# Substitutions in a minibinder against a Streptomycetaceae HD domain-containing protein

The target was an HD domain-containing protein from Streptomycetaceae.

Target sequence: MPNLTLDQVEAIAREAHAHQTDKAGRPYAEHIRAVADGVRERGGTDEQIAAAWLHDAIEDGVLSREWLAAAELPEQVKDLVDAMTKRPGEDPESYARRILATPGARLVKEADLAHNADPGRLAVLDEPTRTRLSAKYAAMRRLLGLATA

Starting binder sequence: MNFEKYFTPEELEEKKRLAFQTAFFLLQGRLQKDKKKEELEIVSAYNFSSMSLEEFKERYEEFKKKLSPETFKEFERILNDFEEEFLKKKKQ

In silico complex, binder last:
């Protein structure tokens, strides 16, 4: 039962998100790759990098929890993806607590927030959206004990 | 560039099984997200977590007959991409 390689995880994630665009209309796979790269730049393990590739797949419904359970991945990767996956009706404080309680998840979420909050990406959005997202990302950084960008 | 020469028969079968399994789960999720109820019922009739490669191949032929041409073409493209990726030689 050999584990999926990082190249295989990337291929799965890119295909899963192939029909998705972000709020600026760019391919969603660019966000996923940037988060994976950000985890690598932060010294993340292969498990954290794999989780970065997969971190939105369950939340966005493009891969199922059944797939994740059956996937030939280390348990740490499955735990990281689960931690990153928001639950229906979950408040930000509960989400942040789960991330802080999951070894390795904070680093992955930090990379996610850094890409989401990139000033160049926010600047192309309309003002109400930019203001709302900026505040949301700043609040999550505070909840996770991360330095202000 | 016959990547199949680099695997034992058992390894090759398992990699192909994983490619089929992953492609089927991805198709199921896509049909659900796109709210294609009738096609989702066809795909969701099976438990992909425990199928052998032979069973996955039987499902492939069934889906070829039952799914719309557009859905099946997309599934076929996905499966081909995963087989190419999963059959790449890797260093141990």
């Amino acid at each position: 039962m050999p584990n999926l390689t990082l190249d295989q995880v990337e291929a799965i994630a890119r295909e899963a998100h192939a029909h998705q665009t972000d709020k600026a209309g760019r391919p969603y796979a660019e966000h996923i790759r940037a988060v994976a790269d950000g985890v690598r730049e932060r010294g993340g393990t292969d498990e954290q990098i794999a989780a970065a590739w997969l971190h939105d797949a369950i939340e966005d419904g493009v891969l199922s929890r059944e797939w994740l359970a059956a996937a030939e991945l280390p348990e740490q990767v499955k735990d990281l993806v689960d931690a990153m996956t928001k639950r229906p009706g979950e408040d930000p404080e509960s989400y942040a607590r789960r991330i802080l309680a999951t070894p390795g998840a904070r680093l992955v979420k930090e990379a996610d927030l850094a890409h989401n909050a990139d000033p160049g990406r926010l600047a192309v959005l309309d003002e109400p959206t930019r203001t709302r997202l900026s505040a949301k990302y700043a609040a999550m950084r505070r909840l996770l004990g991360l330095a202000t960008a | 560039m016959n990547f199949e020469k680099y695997f034992t028969p058992e390894e090759l079968e398992e990699k192909k099984r994983l490619a089929f399994q992953t492609a089927f789960f991805l198709l199921q999720g896509r049909l659900q997200k796109d709210k294609k109820k009738e096609e989702l019922e066809i795909v969701s009739a099976y438990n992909f977590s425990s199928m052998s490669l032979e069973e996955f191949k039987e499902r492939y032929e069934e889906f070829k007959k039952k799914l719309s041409p557009e859905t099946f073409k997309e599934f076929e493209r996905i499966l081909n991409d995963f087989e190419e990726e999963f059959l790449k030689k890797k260093k141990q």

Every structure and outcome here came from prediction rather than measurement.

## Step 1: F25M and I78K

Binder F25, on helix 1, lay against target E66 and W67, while binder I78, on helix 4, touched target E15. The short version for F25M with I78K: much worse predicted binding.

The variant could not be placed reliably, and the starting design remained the parent sequence. Losing the aromatic ring or putting a charge at a packing position could each have been responsible.

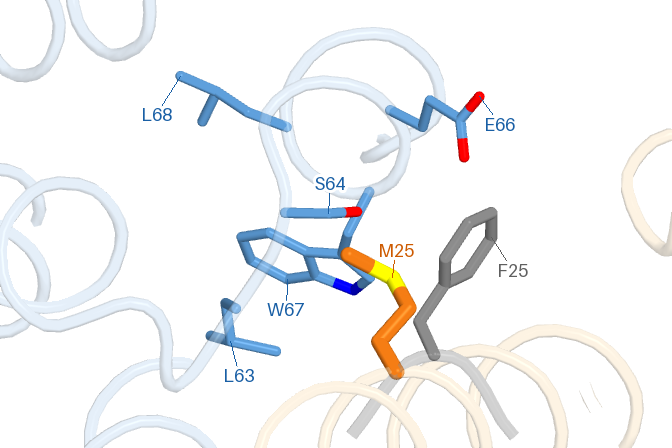
F25M laid onto the parent's pose near target L63, E66 and W67, with the old side chain gray, the new one orange and target residues blue. Each close-up shows one of several predicted models, with close polar atoms joined by dashes; the text follows the consensus of the predictions, so the two can differ.

## Step 2: T22K and F82I

Binder T22 and F82 converged on target I12 from helices 1 and 4, with F82 also reaching target E15. The predicted grip of the T22K, F82I variant loosened sharply.

No dependable pose emerged, and both were discarded. A long, charged lysine may have suited the nonpolar I12 poorly, and isoleucine may have fallen short of the ring's reach, but the effects could not be separated.

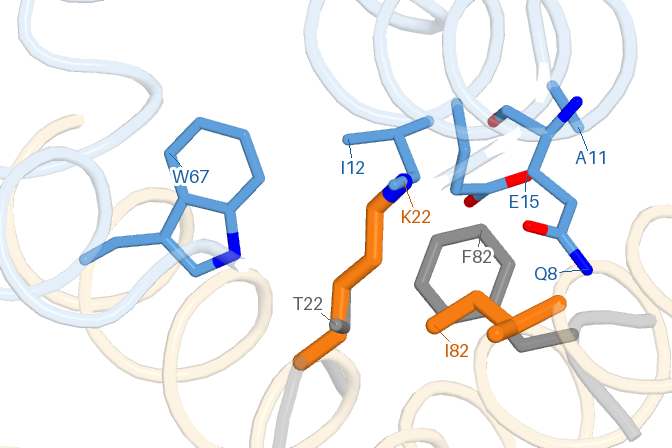
T22K and F82I laid onto the parent's pose, with target A11, I12 and E15.

## Step 3: F25D

This substitution put a short carboxylate in place of the binder ring that met target E66 and W67. For the F25D variant, predicted binding deteriorated greatly.

The complex became uncertain, and F25 stayed. Aspartate offered little surface to a tryptophan and brought negative charge toward E66, both plausible costs.

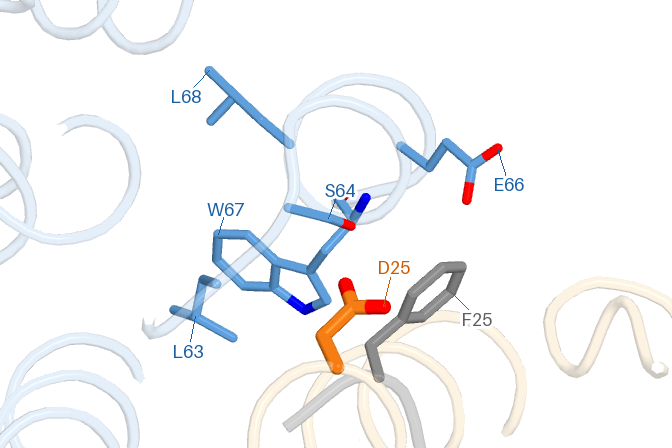
F25D laid onto the parent's pose beside target E66 and W67.

## Step 4: L26Q

Binder L26, on helix 1, nestled against target E15, A16 and L63. With L26Q, the binder was predicted to hold the target far less firmly.

It found no convincing position, so leucine was retained. Glutamine is similar in size, which suggested that the trouble was a polar amide against the nonpolar A16 and L63.

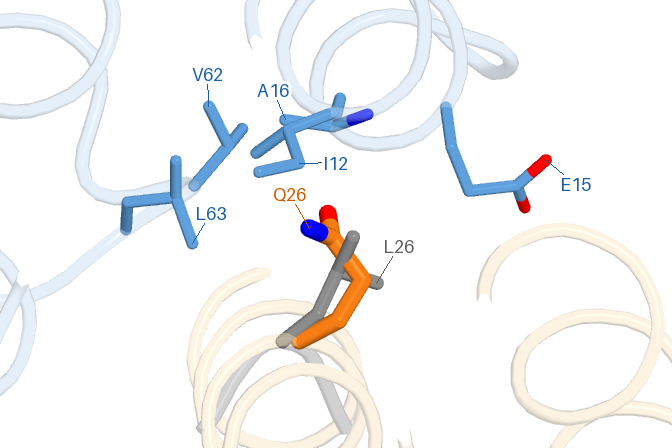
L26Q laid onto the parent's pose among target E15, A16 and L63.

## Step 5: E85G

Binder E85, on helix 4, touched target A11 and sat near the like charge of target D7. In short, E85G was predicted to give much weaker binding.

The variant lacked a reliable pose and was dropped. Glycine removed the repulsive charge, but it also gave up the side chain against A11 and tends to destabilize helices, which probably outweighed any relief.

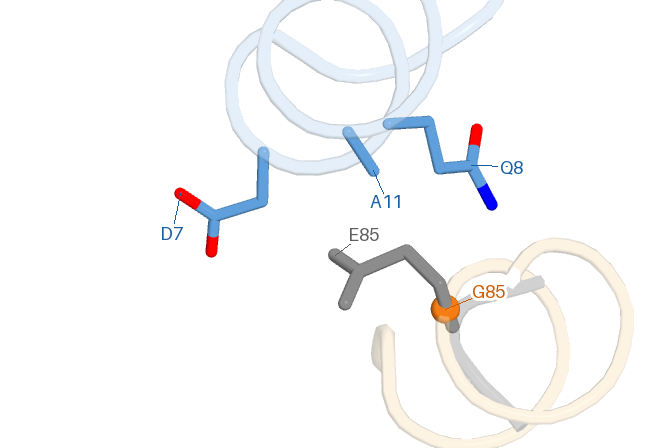
E85G laid onto the parent's pose, with target D7, Q8 and A11.

## Step 6: E74R

Binder E74, on helix 4, lay close to another acid, target E15, and this substitution reversed its charge. The modelled grip of the E74R variant slackened drastically.

No trustworthy arrangement was found, and E74 stayed. Simple electrostatics would have favored arginine, and the contacts did not explain the loss.

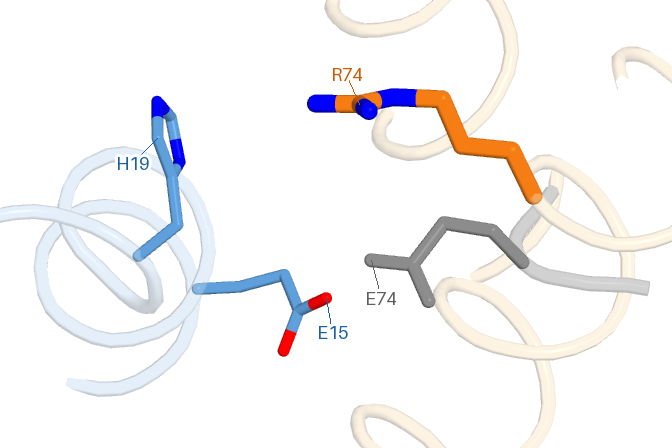
E74R with target E15 and H19.

## Step 7: F25L and I78F

These substitutions took the ring from binder F25, against target E66 and W67, and added one at binder I78, against target E15. For this variant, computed binding deteriorated severely.

Its placement was unresolved, and neither was kept. Both positions remained hydrophobic, so shape probably mattered at one or both.

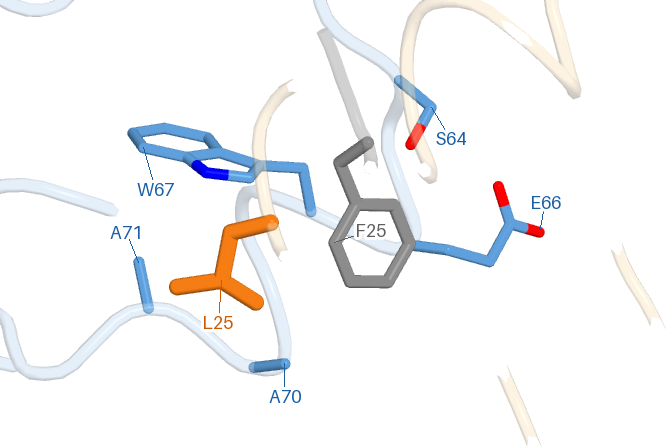
F25L with target E66, W67 and A70.

## Step 8: R30Y

Binder R30, on helix 1, formed a salt bridge with target E15 and hydrogen-bonded to its backbone. With R30Y, the binder was expected to hold the target less firmly.

The pose was uncertain, and arginine remained. A neutral tyrosine could not replace the salt bridge, which seemed the likeliest cause.

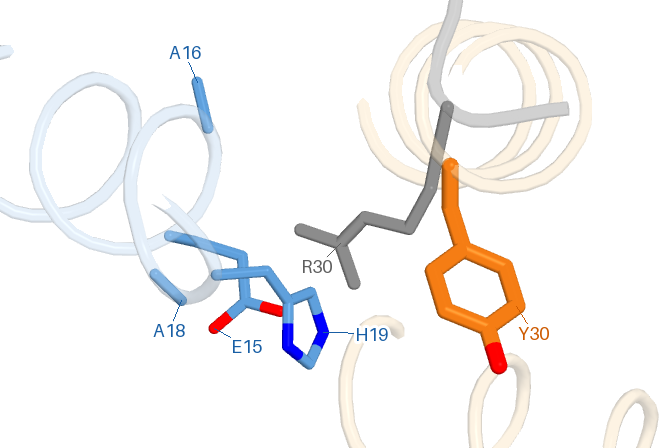
R30Y with target E15, A16, A18 and H19.

## Step 9: E14K and F25M

On helix 1, binder E14 sat near the like-charged target E72, and binder F25 rested on target E66 and W67. The short version for E14K with F25M: worse predicted binding.

Again there was no credible pose, and the parent sequence stood. Sharing F25M with step 1 cast suspicion on the methionine, although neither step isolated it.

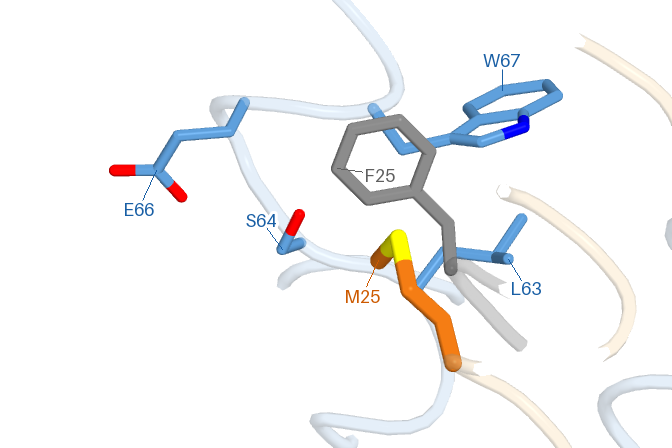
F25M with target L63, S64, E66 and W67.

## Step 10: E85V

Binder E85, touching target A11 near the acidic target D7, now became a small, branched hydrophobic residue. The predicted grip of the E85V variant tightened greatly, making it the parent sequence.

V85 lay against both Q8 and A11 of the target. Like glycine, valine removed the charge near D7, but it also supplied nonpolar surface. The contrast suggested that losing the acid paid only when a side chain remained to meet the target helix.

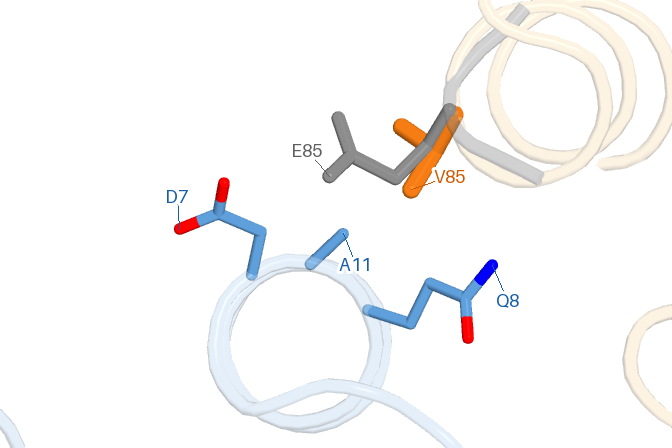
E85V with target D7, Q8 and A11.

## Step 11: L18Q

Binder L18, on helix 1, leaned against target E72. For the L18Q variant, predicted binding improved, and the substitution joined E85V in the parent sequence.

Q18 kept the E72 contact and hydrogen-bonded to the backbone of target P2. Elsewhere, binder F86 gained a backbone hydrogen bond to target Q8. An amide probably suited a spot with target backbone within reach, since a leucine side chain cannot make such a bond.

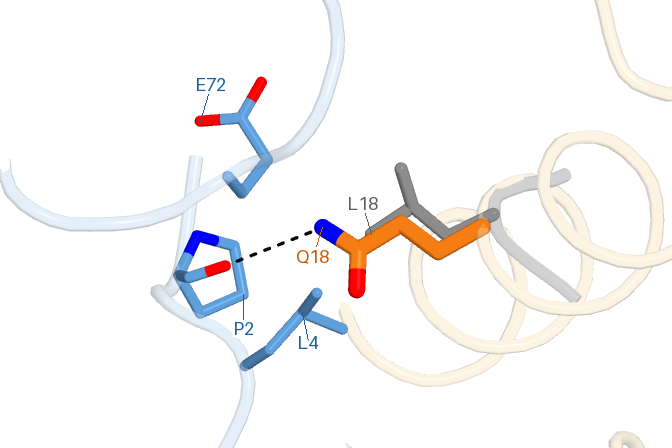
L18Q with target P2, L4 and E72.

## Step 12: Q21I

Binder Q21, on helix 1, only grazed target A70. With Q21I, the modelled binder held the target much less firmly, and glutamine was retained.

I21 made no consistent target contact. Binder Q18 and E74 lost their hydrogen bonds to target P2 and H19, respectively, and binder K33 left target V62. Such scattered losses suggested an indirect effect on how the helices sat, which the slight original contact did not explain.

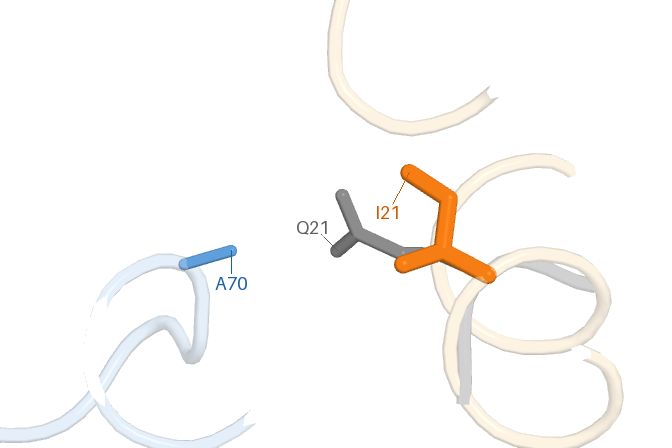
Q21I with target A70.

## Step 13: F25Y

This substitution added just a hydroxyl to the binder ring lying on target E66 and W67. In brief, F25Y was expected to bind far worse, and it was dropped.

The pose shifted, with Y25 against target L4 and making a backbone hydrogen bond to target W67. Binder Q21 and T22 gained hydrogen bonds to target Q8, but binder E14, Q18 and L26 lost their respective contacts with target M1, P2 and A16. Perhaps the original site could not accommodate the hydroxyl, and the new bonds did not repay the disruption.

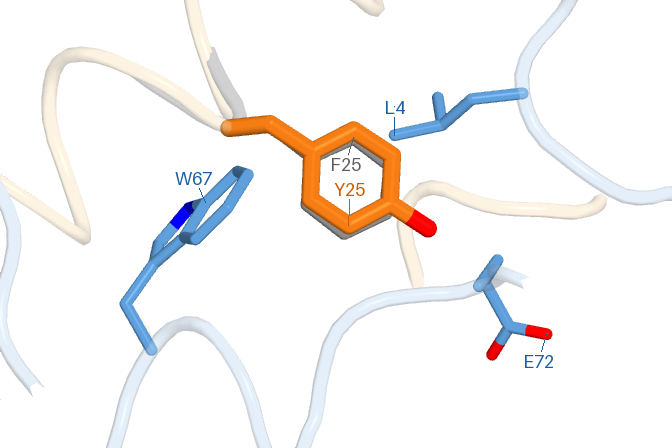
F25Y with target L4, W67 and E72, the old binder laid onto the new pose.

## Step 14: Q18V and D81F

Binder Q18 touched target E72 and bonded to the target backbone at P2, while binder D81, on helix 4, sat near the like charge of target E15. The computed grip of the Q18V, D81F variant tightened, and both entered the parent sequence.

V18 now met target M1, and F81 covered target A11. Binder E74 lost its hydrogen bond to target H19, and binder F86 lost its bond to target Q8 and its contact with target I12. New nonpolar packing and less repulsion plausibly outweighed those losses, though neither substitution could be credited alone.

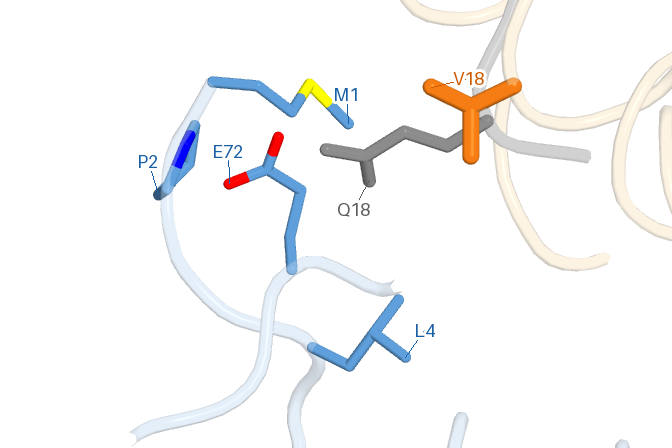
Q18V with target M1, P2, L4 and E72.

## Step 15: F82R

Binder F82, on helix 4, spanned target A11, I12 and E15. For the F82R variant, predicted binding deteriorated steeply, and the parent sequence was unchanged.

R82 found no lasting partner, not even E15. The binder shifted, its E14 and V18 leaving target M1 and its I78 leaving target E15. This patch apparently needed a broad nonpolar face more than an opposite charge.

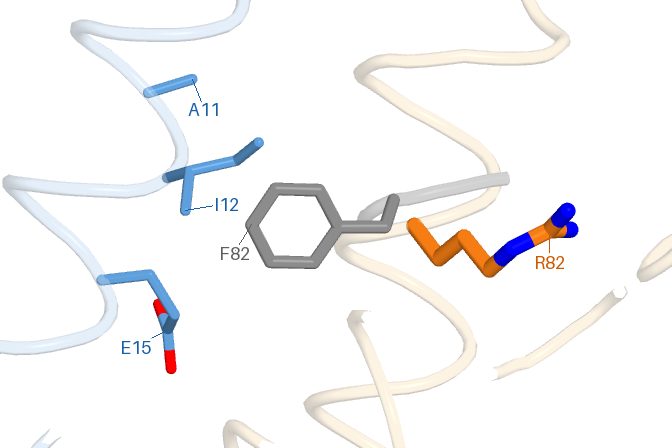
F82R with target A11, I12 and E15.

## The design with L18V, D81F and E85V

The best design came from step 14. It had a confidently modelled interface and was predicted to bind far better than the start.

Final binder sequence: MNFEKYFTPEELEEKKRVAFQTAFFLLQGRLQKDKKKEELEIVSAYNFSSMSLEEFKERYEEFKKKLSPETFKEFERILNFFEEVFLKKKKQ

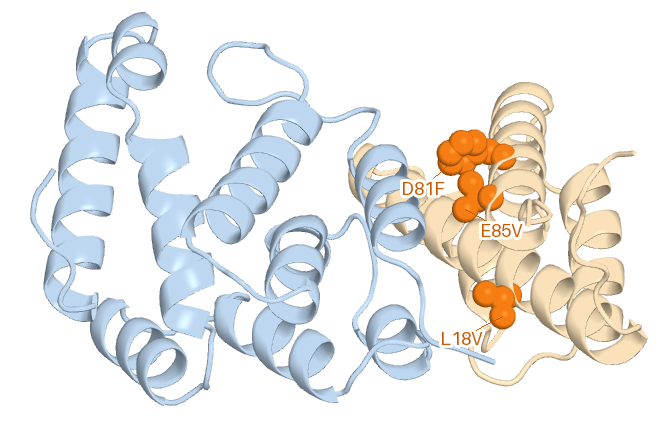
The whole final complex, with the target pale blue, the binder pale orange and side chains that differ from the start as orange spheres.

The predictions favored a largely nonpolar face on binder helices 1 and 4. On helix 1, that meant phenylalanine at 25 against target E66 and W67, leucine at 26 against target A16 and L63, and arginine at 30 pairing with target E15. Binder T22 on target I12 and V18 on target M1 also belonged to the best interface, though neither was tested alone.

On helix 4, they favored F82 across target A11, I12 and E15, and hydrophobic residues in place of acids near target A11: valine at 85 and, less certainly, phenylalanine at 81. Binder I78 touched target E15, and binder R77, never varied, formed a salt bridge with it.

They disfavored aspartate or even tyrosine at binder position 25, glutamine at 26, tyrosine at 30, arginine at 82 and glycine at 85. They also favored keeping binder Q21 and E74, so neither a marginal contact nor a nearby like charge guaranteed that a residue was safe to replace.